Engineer: The target is the EH domain of Schizosaccharomyces pombe UBA domain-containing protein 8: DRSNFYQLFSKIDNENKGYIVGGEAVPFFMASHLDSEELARIWDTVDTQDRGYIDKDEFAVAMEIIKLRLSGKSLASILAYDDNPTEPTMQQNLVSDDT

The starting minibinder is: SLKKKLESLERSFKFREKMQELFKGKSPEEMLEIAKEIARKYGFDAEKVEKEQVEFLKPFKALGKGPFSEEEKKRNYYSALSAVIANEVFKKLQ

Backbone model:
């Protein structure tokens, strides 16, 4: 599946820059019909340094997350699986009880 | 079903590849006008569709980020907006 995503990446990156910006990626991600807040969360997850662009490996991870979402897994479940095994530093505070 | 969702995704990717080629070499304003002309050709209110897709894009902070000039950021944003407008037309024609 990674090779399929790399091929798709190279079609999006038709100038062969080695990266794609959000304007190039968003139209392809929205084809999943996931809502825009989920897609934005997925982008922010793979663009870990907040650069505004992603390379082919980051794109492939984003597509894997989208594929898992389409299979029925919740985004929270998918992203928690990829989390650091160390406890989050979210201290015990009043905002930790989220509704 | 998952099978139908995956098939729809593949068709949408092919459509977006074609739109990416259509927008190649276009200015931000040209891309947007192309997308709006597509909407008008098929009987949609292009300004309404544009407004709806502006709202759709608001969560995507990445569209305003990066080591890019303001002109490049404008192109990035207009490219995304133009593509989602065209997609909304395509989706409603199915």
């Amino acid at each position: 599946d990674r090779s399929n995503f790399y091929q798709l990446f190279s079609k999006i990156d038709n100038e062969n820059k080695g990266y794609i910006v959000g304007g190039e990626a968003v139209p392809f991600f929205m084809a999943s019909h996931l809502d825009s807040e989920e897609l934005a969360r997925i982008w922010d997850t793979v663009d870990t340094q907040d650069r505004g662009y992603i390379d082919k490996d980051e794109f492939a991870v984003a597509m894997e997350i989208i594929k898992l979402r389409l299979s029925g897994k919740s985004l929270a479940s998918i992203l928690a699986y990829d989390d650091n095994p160390t406890e989050p530093t979210m201290q015990q505070n009043l905002v930790s009880d989220d509704t | 079903s998952l099978k139908k969702k995956l098939e729809s995704l593949e068709r949408s990717f092919k459509f977006r590849e074609k739109m990416q080629e259509l927008f190649k070499g276009k200015s931000p304003e040209e891309m947007l006008e192309i997308a709006k002309e597509i909407a008008r050709k098929y009987g949609f209110d292009a300004e309404k569709v544009e407004k709806e897709q502006v709202e759709f894009l608001k969560p995507f902070k990445a569209l305003g980020k990066g080591p890019f000039s303001e002109e490049e950021k404008k192109r990035n944003y207009y490219s995304a907006l133009s593509a989602v407008i065209a997609n909304e037309v395509f989706k409603k024609l199915q």

Analyst: All structures and binding outcomes here are computed, not measured.

Engineer: I only have budget for variants predicted to bind better. Does a binder with glutamate in place of Pro67 and arginine in place of Asn76 qualify?

Analyst: It doesn't; predicted binding drops sharply. Originally, Pro67 rests against target Tyr53 and Asn76 against target Val21. Charges may suit those surfaces poorly, but the variant cannot be placed reliably. The starting design remains the incumbent.

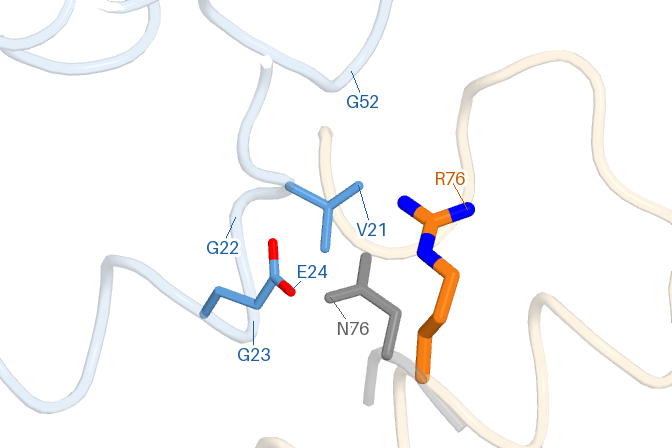
Arginine in place of binder Asn76 near target Val21 and Glu24, with the old side chain gray, the new orange and target residues blue. Each close-up shows one of several predicted models, with close polar atoms joined by dashes; a bond that most other predictions lack is treated as absent in the text.

Engineer: True or false: tyrosine in place of both Arg16 and Phe56, with tryptophan in place of Ala80, changes binding very little.

Analyst: False; modelled binding deteriorates. Position 16 shifts its backbone partner from target Pro27 to Glu24, Tyr56 adds a hydrogen bond to target Leu34, and Trp80 spreads beyond target Gly23. However, the binder's loop loses contacts with target Gly22 and Tyr53, so the added bulk may displace it.

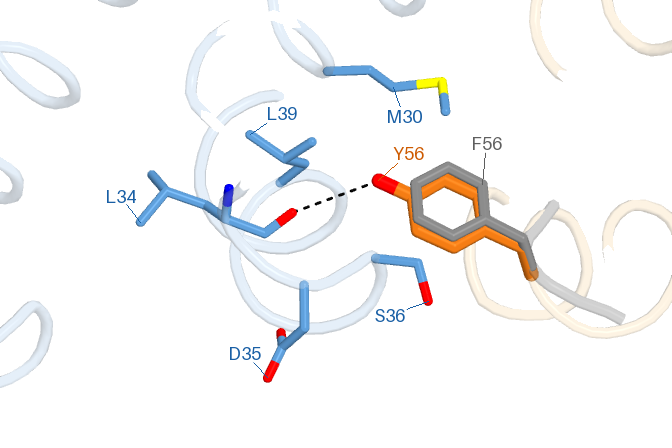
Tyrosine in place of binder Phe56, beside target Met30, Leu34 and Ser36.

Engineer: True or false: tyrosine in place of Lys65 and leucine in place of Asn87 would cost some binding.

Analyst: False; predicted binding is retained, and the incumbent stays. Loop position 65 trades its salt bridge with target Asp50 for packing along Asp50, Arg51 and Gly52. In helix 4, Leu87 reaches target Ala31 as well as Met30. Gains and losses may cancel.

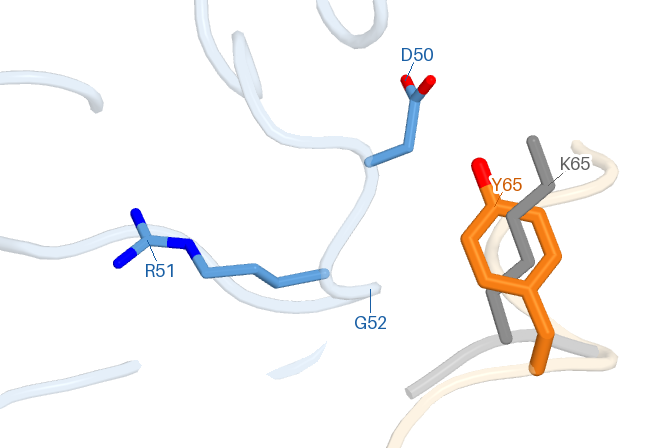
Tyrosine in place of binder Lys65, beside target Asp50, Arg51 and Gly52.

Engineer: Will the target be bound less tightly with tyrosine in place of Ala62 and serine in place of Ala80?

Analyst: Yes, far less tightly in the prediction. The alanines sit against target Trp43 and Gly23, respectively. Larger or more polar groups may fit badly there, but with no dependable model of this complex, the cause is uncertain.

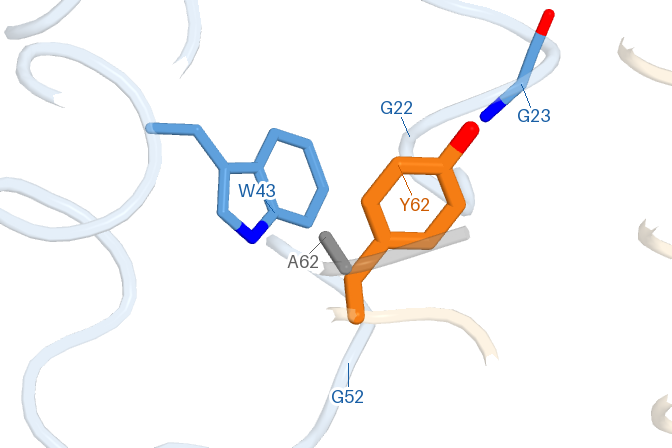
Tyrosine in place of binder Ala62, near target Gly22 and Trp43.

Engineer: Is the interaction likely to be reinforced by leucine in place of each of Glu17, Ser79 and Asn87?

Analyst: Yes, it is predicted to be greatly reinforced, and this becomes the incumbent. In helix 1, position 17 gives up a salt bridge with target Lys11 and nestles against Lys11, Ile12 and Phe28. Ser79 only grazed target Gly23, whereas Leu79 covers Gly23 and Glu24. Leu87 again adds target Ala31. Burying more nonpolar surface plausibly helps, though no single leucine can take the credit.

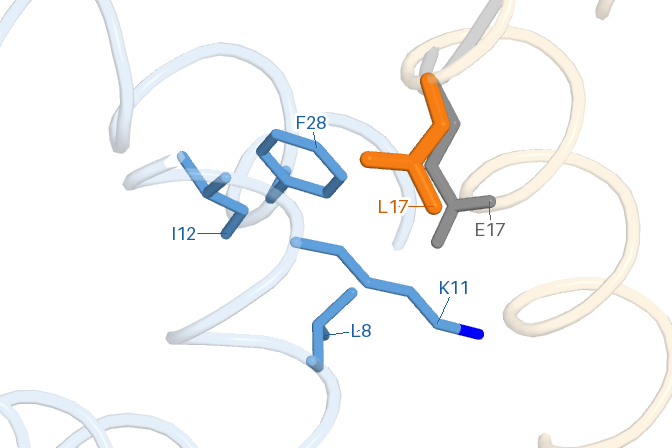
Leucine in place of binder Glu17, beside target Lys11, Ile12 and Phe28.

Engineer: Does histidine in place of Phe56, with glutamine in place of Ala83, qualify for my budget?

Analyst: It doesn't; predicted binding is flat. His56 loses the packing against target Met30 and Ser36 but keeps its backbone hydrogen bond to Ser36. Gln83 meets target Pro27 as alanine did. The phenyl ring seems dispensable.

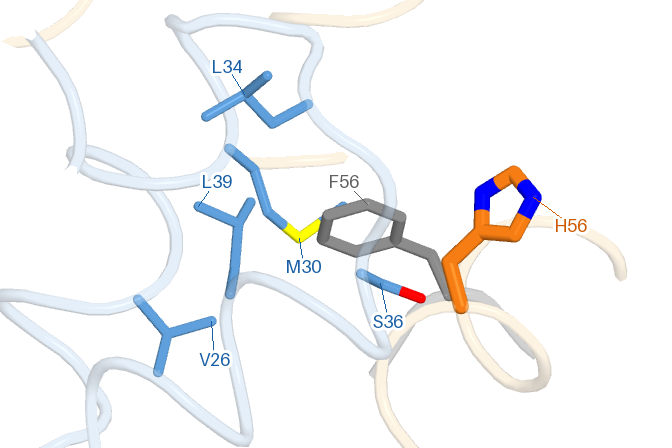
Histidine in place of binder Phe56, near target Met30 and Ser36.

Engineer: True or false: tyrosine in place of both Phe56 and Gly66, with isoleucine in place of Pro59, leaves binding close to the incumbent's.

Analyst: False; computed binding deteriorates. Ile59 preserves proline's contacts with target Ser36 and Glu37, but two backbone hydrogen bonds disappear, from position 56 to target Ser36 and from position 66 to target Arg51. Glycine may permit a loop shape that tyrosine resists.

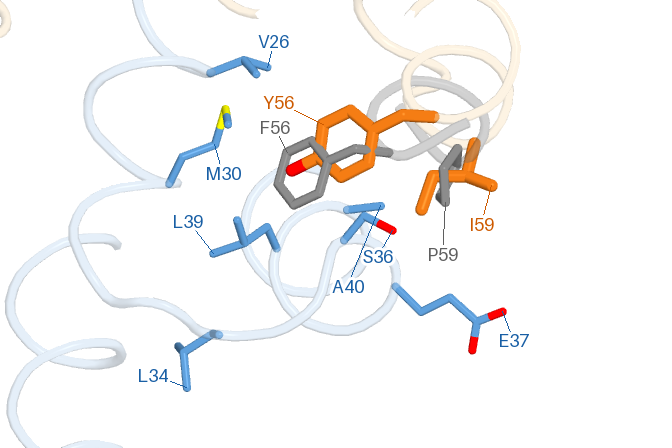
Tyrosine in place of binder Phe56 and isoleucine in place of Pro59, near target Met30, Ser36 and Glu37.

Engineer: True or false: isoleucine in place of Ser12, tyrosine in place of Phe56 and glutamine in place of Leu63 would cost some binding.

Analyst: True, and the predicted loss is large. Ile12 adds target His33 and Tyr56 keeps the existing contacts, but Gln63 lets go of target Gly22. The loop also loses packing against target Trp43 and Asp50, suggesting that nonpolar Leu63 helps seat it.

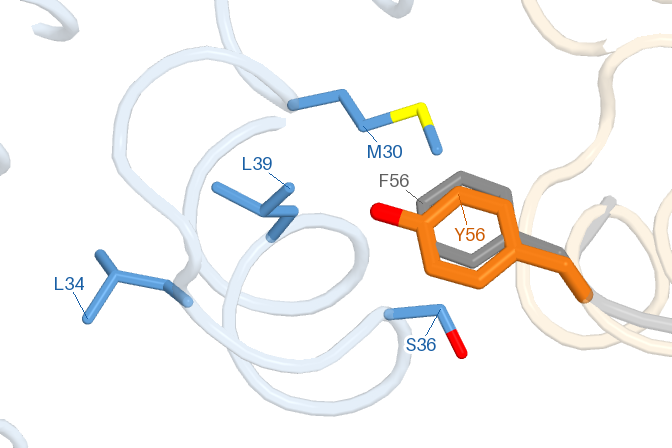
Tyrosine in place of binder Phe56 near target Met30 and Ser36, with the old binder overlaid on the new pose.

Engineer: Will the target be held less tightly with isoleucine in place of both Ser12 and Ala62, and asparagine in place of Lys65?

Analyst: Yes, less tightly, as modelled. Ile12 again reaches target His33. Position 62 moves from target Trp43 to Gly22 and Val26, while Asn65 replaces the salt bridge to target Asp50 with hydrogen bonds. Binder Leu63 and Pro67 lose their packing, perhaps because branched Ile62 shifts the loop.

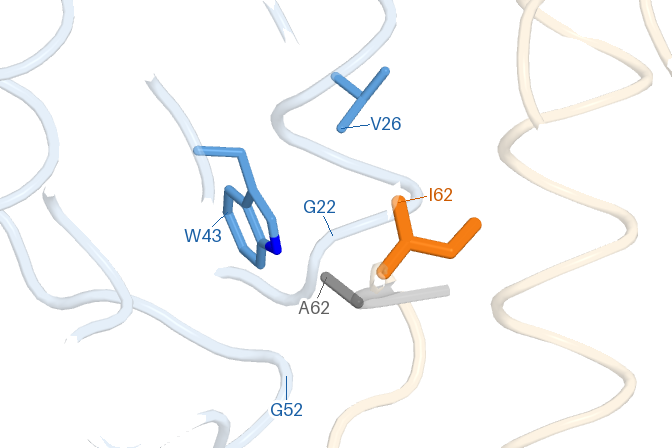
Isoleucine in place of binder Ala62, near target Gly22, Val26 and Trp43.

Engineer: Is glutamate in place of Leu17, with asparagine in place of Ala80, likely to reinforce the interaction?

Analyst: No, it is predicted to be severely undermined, and no trustworthy arrangement emerges. Leu17 lay against target Lys11, Ile12 and Phe28, while Ala80 skimmed target Gly23 and Pro27. Restoring a charge beside that largely nonpolar patch may hurt, but every trial replacing Ala80 has also fared badly.

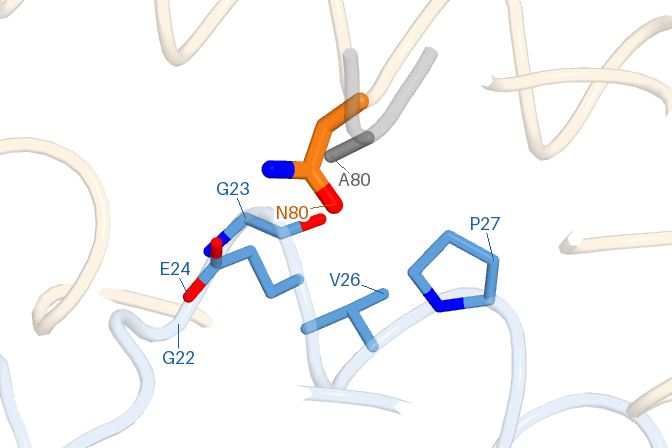
Asparagine in place of binder Ala80, near target Gly23 and Pro27.

Engineer: Does leucine in place of Gln20, with phenylalanine in place of Glu50, earn a share of my budget?

Analyst: It doesn't; predicted binding dips slightly. Position 20 exchanges a hydrogen bond to the backbone of target Lys11 for contact with Phe28. Binder position 50 has no lasting contact either way. The bond between binder Gly66 and target Arg51 also goes, which may contribute.

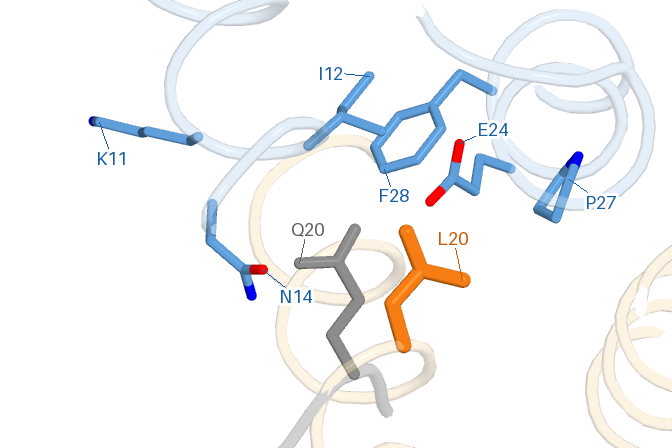
Leucine in place of binder Gln20, near target Lys11 and Phe28.

Engineer: True or false: glutamate in place of Lys5 and glutamine in place of Lys91 leave binding essentially unchanged.

Analyst: False, narrowly; predicted binding improves slightly, making this the incumbent. Glu5 largely withdraws from target Leu70. Gln91 stays against target His33, adds a hydrogen bond to it, and switches its backbone partner from target Met30 to Ala31. That extra bond may outweigh the lost packing.

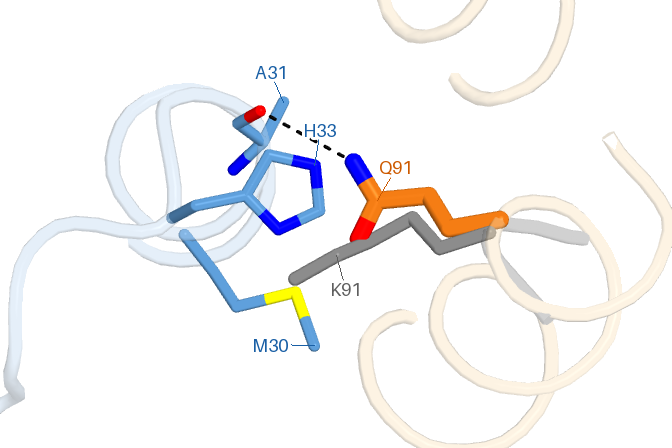
Glutamine in place of binder Lys91, beside target Met30, Ala31 and His33.

Engineer: True or false: isoleucine in place of Arg16 and lysine in place of Phe56 would sacrifice some binding.

Analyst: False; the design gains predicted binding and becomes the incumbent. Ile16 keeps arginine's contacts with target Pro27 and Phe28, a nonpolar surface that may prefer an uncharged partner. Lys56 still touches target Met30 and bonds through its backbone to Ser36. Elsewhere, binder Gln20 switches its hydrogen bond to target Glu24, and binder Lys24 gains one to target Asn14. The two changes' contributions cannot be separated.

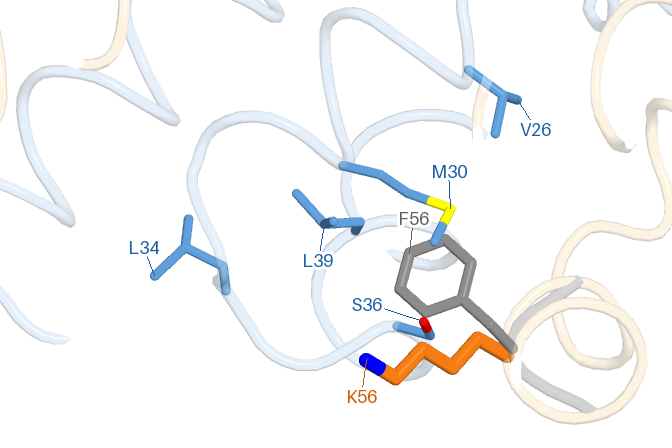
Lysine in place of binder Phe56, beside target Met30 and Ser36.

Engineer: Will the target be bound less tightly with histidine in place of Glu21, tryptophan in place of Gln53 and tyrosine in place of Gln91?

Analyst: No, about equally tightly by prediction, so the incumbent stays. His21 loses a marginal contact with target Asn14. Trp53 settles against target Met30 as binder Lys56 leaves it. Tyr91 still touches target His33 but lacks glutamine's hydrogen bonds, so those appear replaceable.

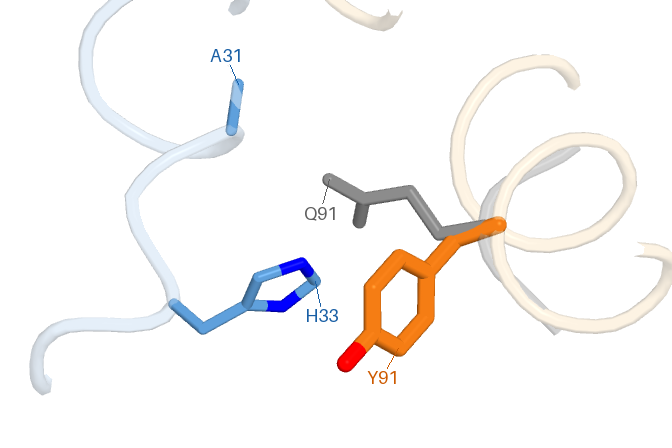
Tyrosine in place of binder Gln91, near target Ala31 and His33.

Engineer: Is the interaction likely to be reinforced by lysine in place of Glu5, arginine in place of Gln20 and glutamate in place of Lys48?

Analyst: No, it is expected to stay as is. Lys5 regains target Leu70, and Arg20 forms a salt bridge with target Glu24 while moving its backbone partner to Ile12. Position 48 remains unengaged. Binder Leu17 and Leu79 each lose some packing, possibly offsetting the gains.

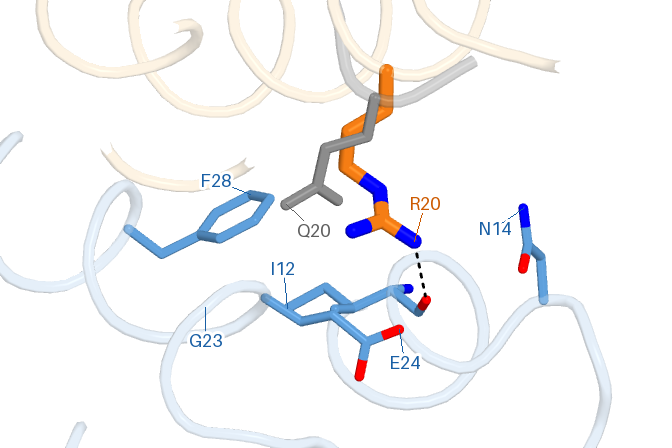
Arginine in place of binder Gln20, beside target Ile12, Glu24 and Phe28.

Engineer: My budget still covers only improvements. Does isoleucine in place of Val84, with valine in place of Leu87, qualify?

Analyst: It doesn't; computed binding is level. Ile84 covers target Pro27 and Met30 just as valine did, while the shorter Val87 falls away from target Ala31. That contact seems to matter little here.

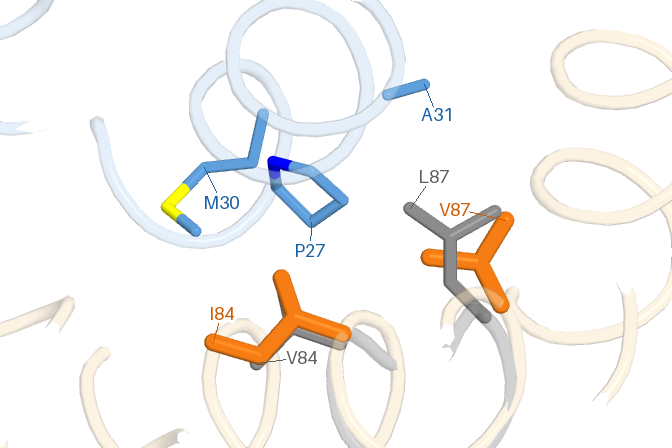
Isoleucine in place of binder Val84 and valine in place of Leu87, near target Pro27, Met30 and Ala31.

Engineer: True or false: tyrosine in place of Leu17 and methionine in place of Leu87 change binding very little.

Analyst: True, as predicted. Tyr17 keeps target Lys11 but loses Leu8, Ile12 and Phe28. Met87 adds target Met30, and helix 1 picks up target Leu94. These gains may compensate, or avoiding glutamate at position 17 may matter more than leucine's exact fit.

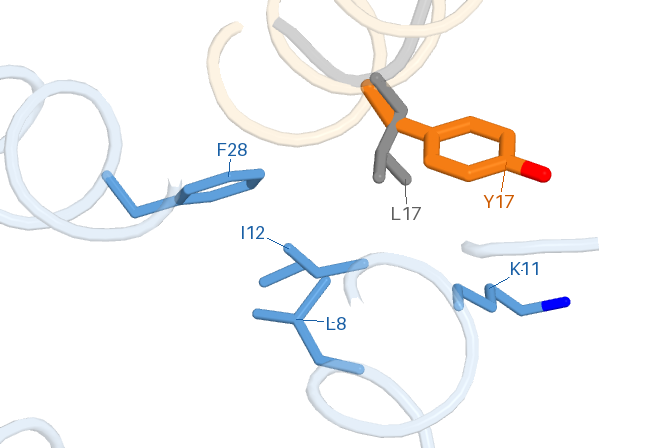
Tyrosine in place of binder Leu17, near target Leu8, Lys11, Ile12 and Phe28.

Engineer: Which design ranks highest overall?

Analyst: The incumbent from the thirteenth trial, predicted to bind far better than the start. It carries forward Glu5, Ile16, Leu17, Lys56, Leu79, Leu87 and Gln91: SLKKELESLERSFKFILKMQELFKGKSPEEMLEIAKEIARKYGFDAEKVEKEQVEKLKPFKALGKGPFSEEEKKRNYYLALSAVIALEVFQKLQ

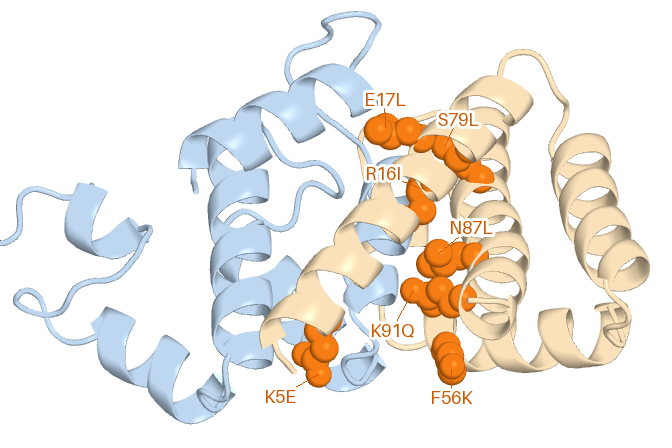
The final complex, with the target pale blue, the binder pale orange and side chains differing from the start as orange spheres.

Engineer: What does this target want from a binder?

Analyst: The predictions favor nonpolar side chains at binder positions 13, 16 and 17, over the target patch formed by Leu8, Ile12, Pro27 and Phe28. In helix 4 they favor Leu79 and a small Ala80 against target Gly23, with valine or isoleucine at 84 against target Pro27 and Met30. Binder Gln20 and Gln91 supply hydrogen bonds, though both have tolerated substitutes, and position 87 is permissive.

They also favor the original binder loop: Phe60 on target Val26 and Leu39, Ala62 on target Trp43, Leu63 on target Gly22, Gly66 bonded to target Arg51, and Pro67 and Phe68 on target Tyr53. Binder position 56 can be lysine, with its backbone bonded to target Ser36.

They argue against glutamate at binder position 17, tyrosine at 56, anything larger at 62, 66 or 80, a polar residue at 63, and charges at 67 and 76. Each of these came with other changes, so individual blame remains an inference.